# A minibinder for the helical face of ParA

An aromatic tyrosine marked one end of the binding site on the chromosome partitioning protein ParA from Chloroflexota. From there, a helix ran past a leucine to an arginine and a lysine, with phenylalanine-bearing loops alongside. A 68-residue minibinder was modelled against this surface. All structures and binding outcomes here were computed, with no affinity measurements behind them.

Target sequence: MAQIVTIINFKGGVGKTVTSIELATSLARHFGRKTLLIDLDPQASASFYVMEQDHWKMWKNLRGTSANLFEKRDRSFPIHNAIVPDVLQGKAPVIGFDILPSDPNLIDVDLSLADFFGYTILQHYLDELQNDYDYIICDCPPNFNPVTKNSLWASDAYLIPTVPDFLSTYGIGLLQRAVKKLFPAANQQQRFNGPTLVGIVLTRIKQTNLSSTYSDKVIKDYPNQVFTRTISDSVKVAEAADNRLPISAISKPREKEAELQEQFKELAGEFIQRMQNLHLYQ

Starting binder: MDPLEKSFEKLLKAIDENIDSPIPPTKEELKEILSPLTKEQAKKLAKLYNNAFDGYKEEFEEIIEEVF

In silico complex, binder last:
Amino acid sequence: MAQIVTIINFKGGVGKTVTSIELATSLARHFGRKTLLIDLDPQASASFYVMEQDHWKMWKNLRGTSANLFEKRDRSFPIHNAIVPDVLQGKAPVIGFDILPSDPNLIDVDLSLADFFGYTILQHYLDELQNDYDYIICDCPPNFNPVTKNSLWASDAYLIPTVPDFLSTYGIGLLQRAVKKLFPAANQQQRFNGPTLVGIVLTRIKQTNLSSTYSDKVIKDYPNQVFTRTISDSVKVAEAADNRLPISAISKPREKEAELQEQFKELAGEFIQRMQNLHLYQ
Amino acid sequence: MDPLEKSFEKLLKAIDENIDSPIPPTKEELKEILSPLTKEQAKKLAKLYNNAFDGYKEEFEEIIEEVF
């Protein structure tokens, strides 16, 4: 059965999309895990990270996107047709990384329709995929809208990429309370207590006193919930996005790219261990 | 303790105390939470809150204009 994980933070610029892409790429390439990335952000940054614009336009028109999951009340969209298999094949020797691309039309999702189903629209579709993937990763927009709530309802766990600065650090507390409120204890007919926090990933680490101070605060405030592997701040991440080739997919990485690729590989290895631990105790 | 850190802690406590309702802090609680801050700090706190809880956007803007 697939393990389903929401990647979420309500603060922009925290490396959420990079984390989603690099985690999915590294899980597939370095650990042989069949991985689906579902892009649920109307900015479609993850989709455009791995798809050429002409390819994305053709795919949207002929097959569909994640926006189509939220269009029909009968929930009849053929999700398997819209999944792009092996999305990096042809650019890199990466097999087992599939994507369901996003669409700016996700901004237009009707809030009343999503609320009407009690946030179970995405879960309905992901139940069809349970035997097809080891991991399903959902890249959410930076707010707590019905699409994000659908992702959390469908997920076994959530992961919080965080830059070690003031607002991102304190925003973790707000985020956890919003997630908790979505799954209130008063609903005793619910058997699902909500997704478990798999961990906090410290991203865009700089060699500064301020970055160290907030990193230490996150570790102190969330004991055992912070990933050991941190991700360095680097312009190489922006360059990889411009080239539409994740750092974890580069065949002959240069010095900084090789360092980042090792960081993402270690992140993915730690992710597997943390997800296995959640499975053992559920 | 940094005034912004104190204000975040007060905000989180107010949310916890109102867990079972459509829960913002009350207007009076928000004024107390925001009053030690600069206007820019208050806007940053409000932006984070509104991303997590979308029920108080207009009220936060009104309170910021009243306090500052």

The binder's first helix lay along target Phe166, Tyr170, Leu174 and Arg177, and its third helix reached target Phe10, Leu167 and Leu174. A script made substitutions in the binder, and each candidate was compared with the reference, the best design up to that point.

## The two contact helices

The first candidate had aspartate in place of Glu5, tyrosine in place of Phe8, valine in place of Ile15 and phenylalanine in place of Leu48. It was predicted to bind far less tightly than the reference, and no reliable pose emerged. Phe8 had rested against target Phe166, Leu167, Tyr170 and Leu174, and Leu48 against target Lys11, Gly171 and Leu174. Enlarging both may have crowded the interface, although the four changes could not be separated.

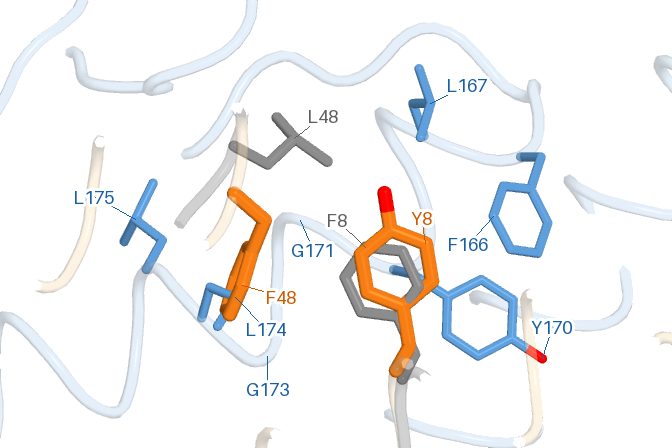
Tyrosine in place of Phe8 and phenylalanine in place of Leu48, overlaid on the earlier pose near target Tyr170 and Leu174, with old side chains gray, new ones orange and target residues blue. Dashes in these pictures mark polar contacts in a single prediction; only those that persist from model to model count as bonds in the text.

With lysine in place of Glu5, glycine in place of Asn51 and tyrosine in place of Phe53, the modelled interface bound far worse and had no dependable arrangement. Asn51 had packed against target Phe10 and hydrogen-bonded to its backbone. Glycine has no side chain for either job and tends to weaken helices, making it one plausible cause.

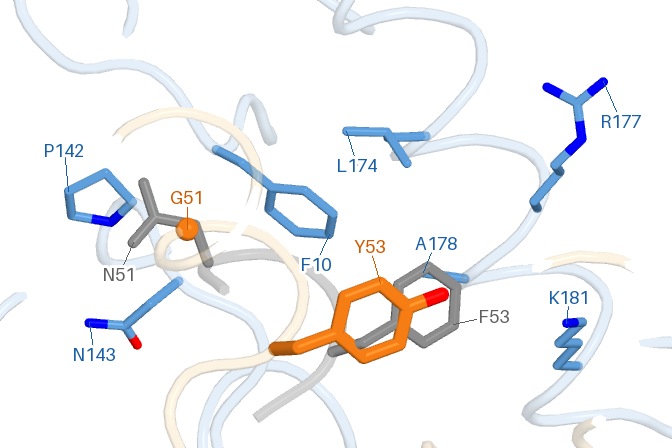
Glycine in place of Asn51 and tyrosine in place of Phe53, with target Phe10, Asn143, Arg177 and Lys181.

When the binder received glycine in place of Glu5, glutamate in place of Leu11, phenylalanine in place of Leu12 and leucine in place of Tyr49, predicted affinity fell sharply. Leu12 had contacted target Gly173, Leu174 and Arg177, whereas Leu11 and Tyr49 only grazed target Leu174. Changing such peripheral residues might disturb the binder's own fold, but without a credible pose the cause stayed open.

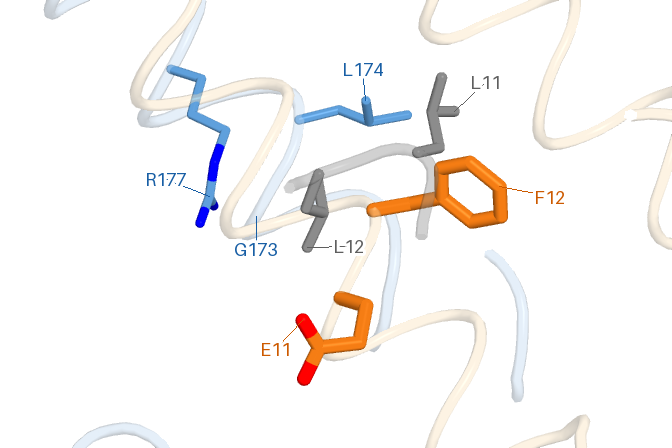
Phenylalanine in place of Leu12 and glutamate in place of Leu11, overlaid on the earlier pose beside target Gly173, Leu174 and Arg177.

After histidine in place of Asp16, phenylalanine in place of Ile23, glutamate in place of Leu48 and methionine in place of Ala52, computed affinity was much lower and the pose unresolved. Histidine removed the negative charge that had paired with target Arg177. Glutamate brought a charge to a largely nonpolar contact, and methionine needed more room than alanine beside target Phe10 and Leu174. Any of these could have contributed.

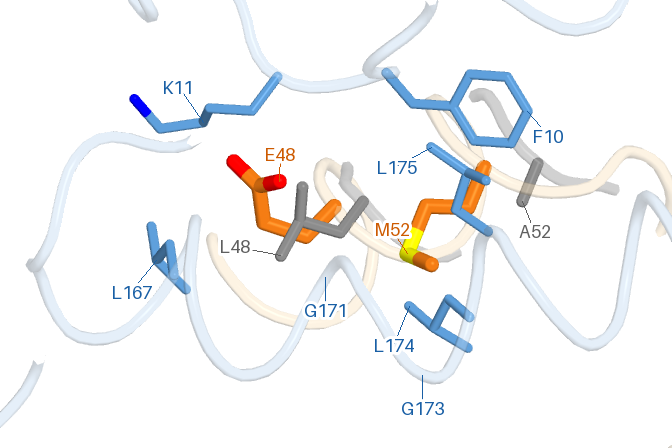
Methionine in place of Ala52 and glutamate in place of Leu48, overlaid on the earlier pose near target Phe10, Lys11 and Leu174.

## From Tyr170 to Lys181 on the target

The candidate with aspartate in place of Glu5 and glycine in place of Tyr49 was expected to bind less tightly than the reference. Asp5 gained a hydrogen bond to target Tyr170 but gave up contact with target Phe166. Gly49, like the tyrosine, only brushed target Leu174, so the contacts offered little explanation. Removing a large ring may have left the binder's third helix poorly supported.

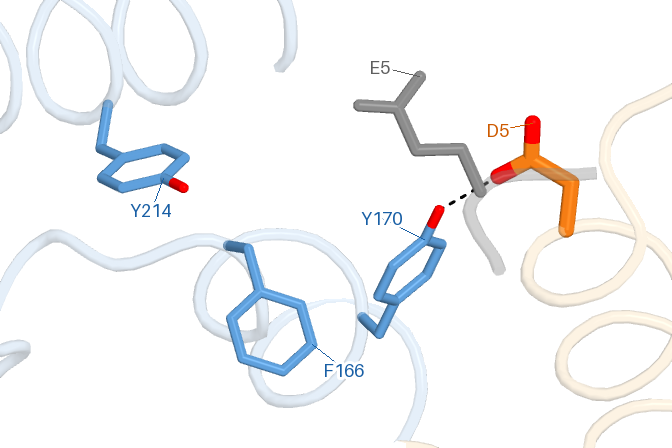
Aspartate in place of Glu5, with target Phe166, Tyr170 and Tyr214.

For phenylalanine in place of Leu12, glutamate in place of Asp16 and lysine in place of Asn51, predicted binding was far worse, with no trustworthy pose. Glutamate kept the charge that had paired with target Arg177 but moved it one carbon farther out. Lysine replaced the compact amide that had bonded to the backbone of target Phe10. Either could have spoiled a closely spaced polar contact.

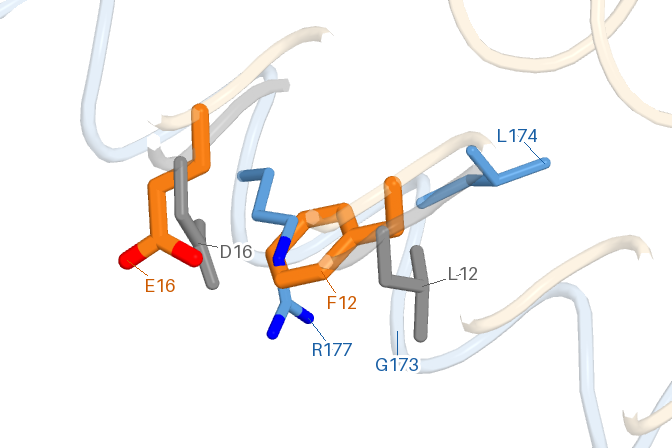
Phenylalanine in place of Leu12 and glutamate in place of Asp16, overlaid on the earlier pose near target Leu174 and Arg177.

Putting aspartate in place of Ile23 and asparagine in place of Phe53 lowered the predicted affinity. Loop position 23 had no lasting target contact either way. Phe53 had lain against target Arg177, Ala178 and Lys181, whereas Asn53 found no steady partner, and binder Ser21 lost its backbone bond to Lys181. Two polar replacements for nonpolar residues may have loosened this end of the binder.

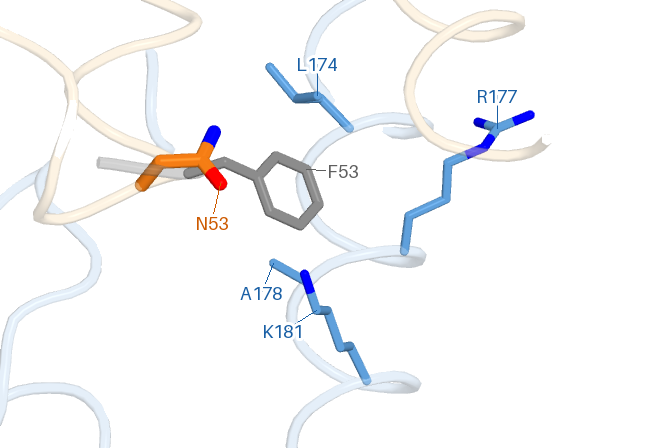
Asparagine in place of Phe53, with target Arg177, Ala178 and Lys181.

After phenylalanine in place of Glu5, leucine in place of Phe8, phenylalanine in place of Leu11 and asparagine in place of Ile15, modelled affinity was far lower. All four lay in the first helix, reshaping a face that had stretched from target Phe166 to Arg177. No convincing pose remained to show which mattered.

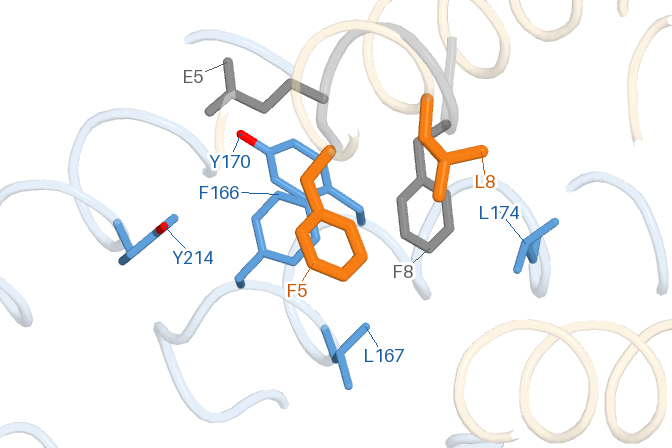
Phenylalanine in place of Glu5 and leucine in place of Phe8, with target Phe166, Tyr170 and Leu174.

The candidate with aspartate in place of Glu5 and glycine in place of Ser21 was predicted to bind more tightly, and it became the reference. Asp5 again hydrogen-bonded to target Tyr170 and this time also formed a salt bridge with target Lys217. Gly21 kept the backbone bond to target Lys181, while nearby binder Asn18 and Asp20 gained hydrogen bonds to target Lys181 and Ala185, respectively. Glycine may have let the loop settle. Since Asp5 had also appeared in weaker candidates, it could not take the credit alone.

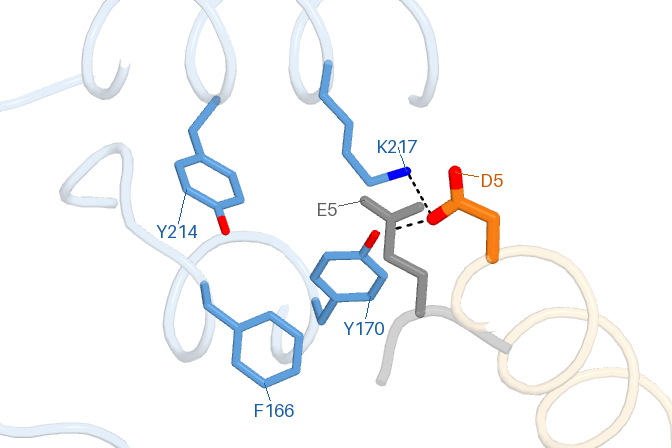
Aspartate in place of Glu5, with target Phe166, Tyr170 and Lys217.

## The nonpolar center and its rim

With lysine in place of Phe8, valine in place of Leu11, proline in place of Lys44 and phenylalanine in place of Leu48, the computed interface bound worse, and the binder adopted a different pose. Position 8 moved from target Tyr170 and Leu174 to Phe166 and Leu167, while position 48 shifted toward target Phe10 and Lys11. A charge on the nonpolar face and a proline in the third helix were both plausible disturbances.

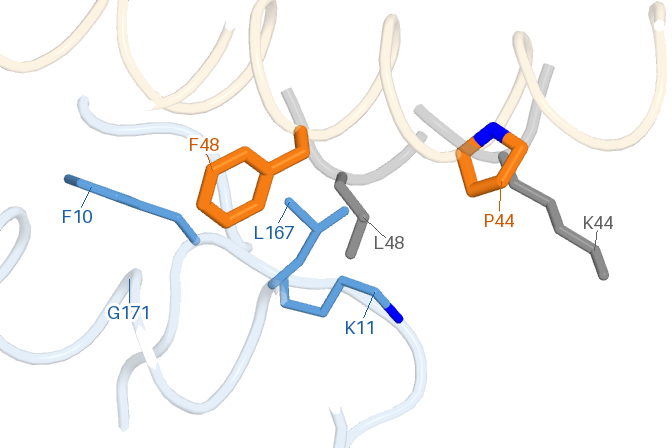
Phenylalanine in place of Leu48 and proline in place of Lys44, with the old binder overlaid on the new pose near target Phe10, Lys11 and Leu167.

When tryptophan was put in place of Phe8, serine in place of Leu12 and alanine in place of Asp16, predicted affinity dropped steeply and no pose was well supported. Serine offered little surface for target Gly173 and Leu174, and alanine could not form the salt bridge with target Arg177. The larger ring at position 8 evidently did not compensate.

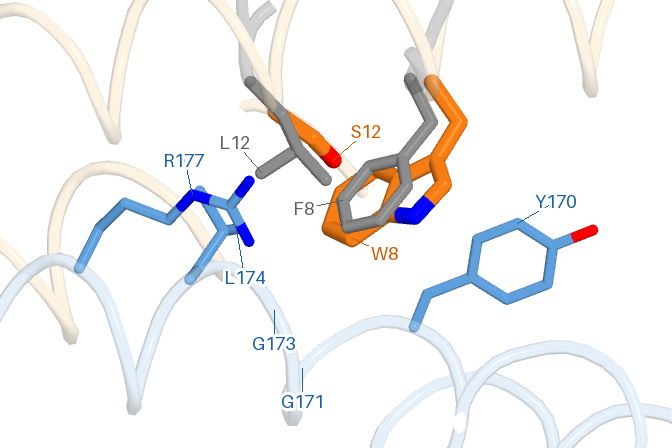
Tryptophan in place of Phe8 and serine in place of Leu12, overlaid on the earlier pose near target Tyr170, Leu174 and Arg177.

After isoleucine in place of Leu4, methionine in place of Phe8, serine in place of Leu12 and isoleucine in place of Ala52, expected affinity was much lower, again without a reliable pose. Serine at position 12 recurred here. In addition, branched isoleucine may have been too bulky where Ala52 had fitted against target Phe10 and Leu174.

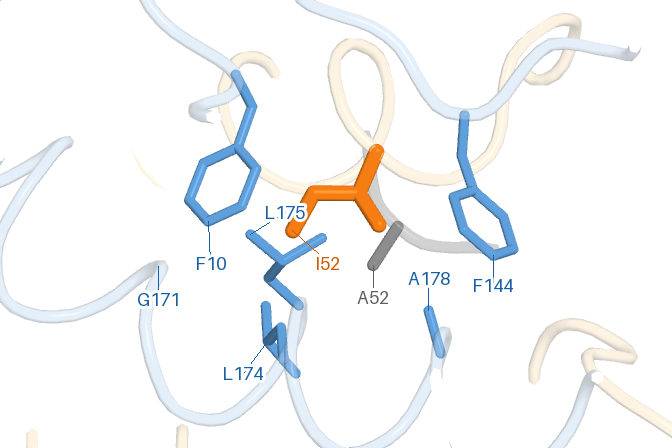
Isoleucine in place of Ala52, with target Phe10, Phe144 and Leu174.

The next candidate had methionine in place of Phe8, phenylalanine in place of Leu12, valine in place of Ile23 and glutamate in place of Lys44. It bound more tightly in the prediction and became the reference. Phe12 kept the leucine's contacts and also reached target Tyr170, while Met8 held Tyr170 but released target Leu174. Both had appeared separately in much weaker candidates, so flexible methionine may have made room for the ring one helical turn away. Glu44 formed a salt bridge with target Lys11, despite lying near the like charge of target Asp165. Val23 made no steady target contact.

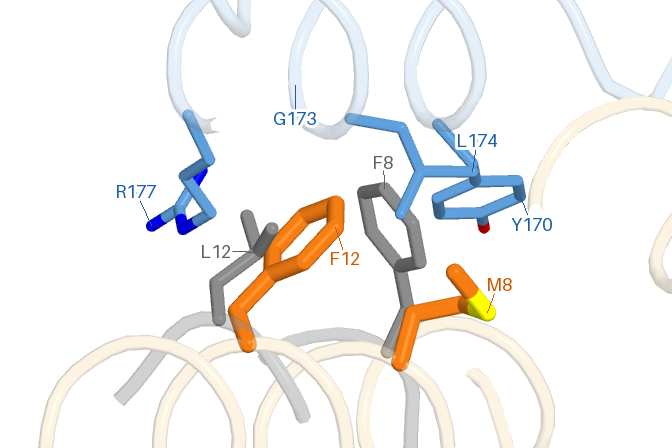
Phenylalanine in place of Leu12 and methionine in place of Phe8, with target Tyr170, Gly173, Leu174 and Arg177.

For glutamate in place of Ile19, phenylalanine in place of Tyr49 and tyrosine in place of Phe53, the modelled interface bound better, and all three were carried forward. Phe49 packed against target Leu174, which the tyrosine had only grazed, perhaps because a ring without a hydroxyl suited that nonpolar surface. Tyr53 gave up the contacts with target Arg177, Ala178 and Lys181, suggesting that these were dispensable. Position 19 merely brushed target Lys181 before and after.

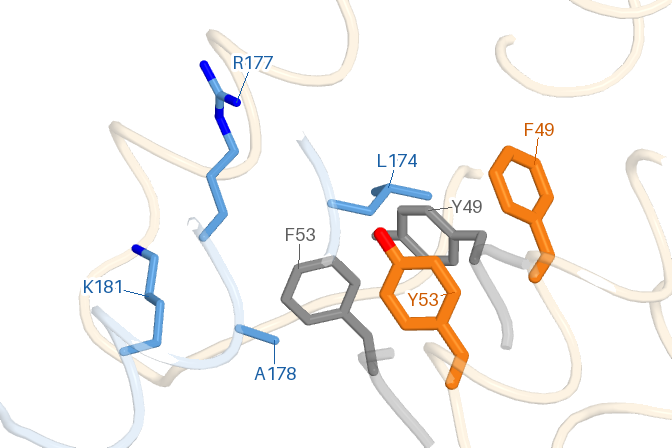
Tyrosine in place of Phe53 and phenylalanine in place of Tyr49, with target Leu174, Arg177 and Lys181.

With tryptophan in place of Phe12, glutamate in place of Asp16, isoleucine in place of Pro22 and lysine in place of Glu44, predicted affinity fell a long way. Trp12 lost target Leu174, and Glu16 no longer formed a salt bridge with target Arg177. Ile22 still met target Lys181, but Lys44 scarcely reached target Phe166. Binder Asp5 also lost target Tyr170 and Lys217, suggesting that the longer side chains had displaced the first helix.

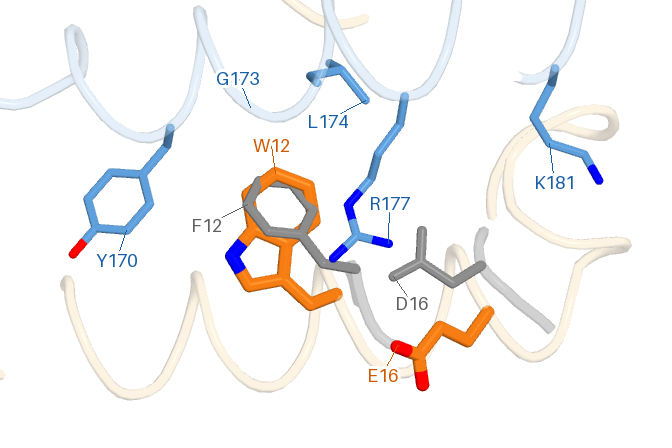
Tryptophan in place of Phe12 and glutamate in place of Asp16, with target Tyr170, Leu174 and Arg177.

After arginine in place of Met8, glutamate in place of Asp16, glycine in place of Glu44 and glutamine in place of Leu45, computed affinity was far lower and the pose undetermined. Met8 had packed against target Tyr170 and Leu45 against target Leu167. Polar replacements probably suited those contacts poorly, although the other two changes could also have contributed.

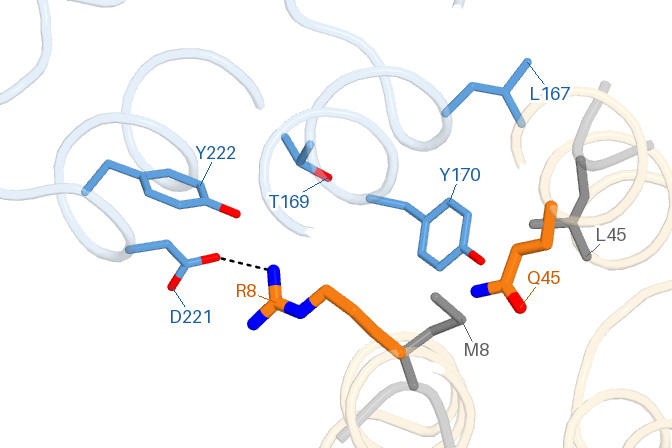
Arginine in place of Met8 and glutamine in place of Leu45, with target Leu167 and Tyr170.

## What the ParA surface favored

The best design carried Asp5, Met8, Phe12, Glu19, Gly21, Val23, Glu44, Phe49 and Tyr53. It had a confidently modelled interface and was predicted to bind far better than the starting binder.

Final binder: MDPLDKSMEKLFKAIDENEDGPVPPTKEELKEILSPLTKEQAKELAKLFNNAYDGYKEEFEEIIEEVF

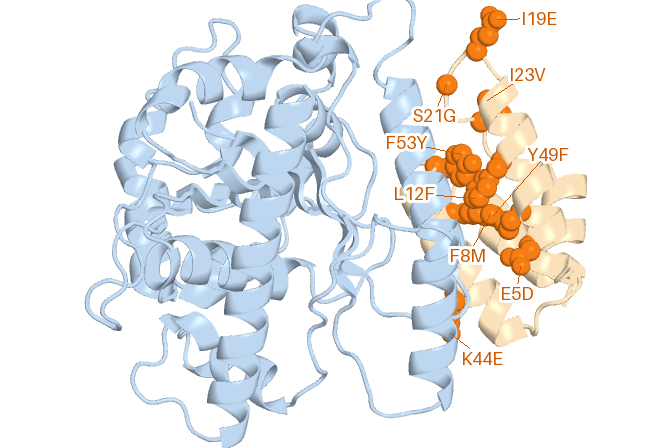
The final complex, with the target pale blue, the binder pale orange and side chains differing from the start as orange spheres.

No substitution was tested alone, so the lessons applied to combinations. At the center, the predictions favored nonpolar binder side chains of matched size: Met8 with Phe12 over target Tyr170 and Leu174, Leu45 against target Leu167, Leu48 and Phe49 against target Leu174, and small Ala52 beside target Phe10.

Around that center, they favored short polar side chains. Binder Asp5 engaged target Tyr170 and Lys217, Asp16 paired with target Arg177, and Asn51 hydrogen-bonded to the backbone of target Phe10 and to target Asn143. The case for Glu44 was weaker, since it ended near target Asp165 without its salt bridge to Lys11.

The predictions argued against positive charge at binder position 8, serine or tryptophan at 12, glycine at 49 and extra bulk at 52. Every candidate that replaced Asp16, Leu48 or Asn51 was also predicted to bind worse, even when glutamate preserved the charge of Asp16.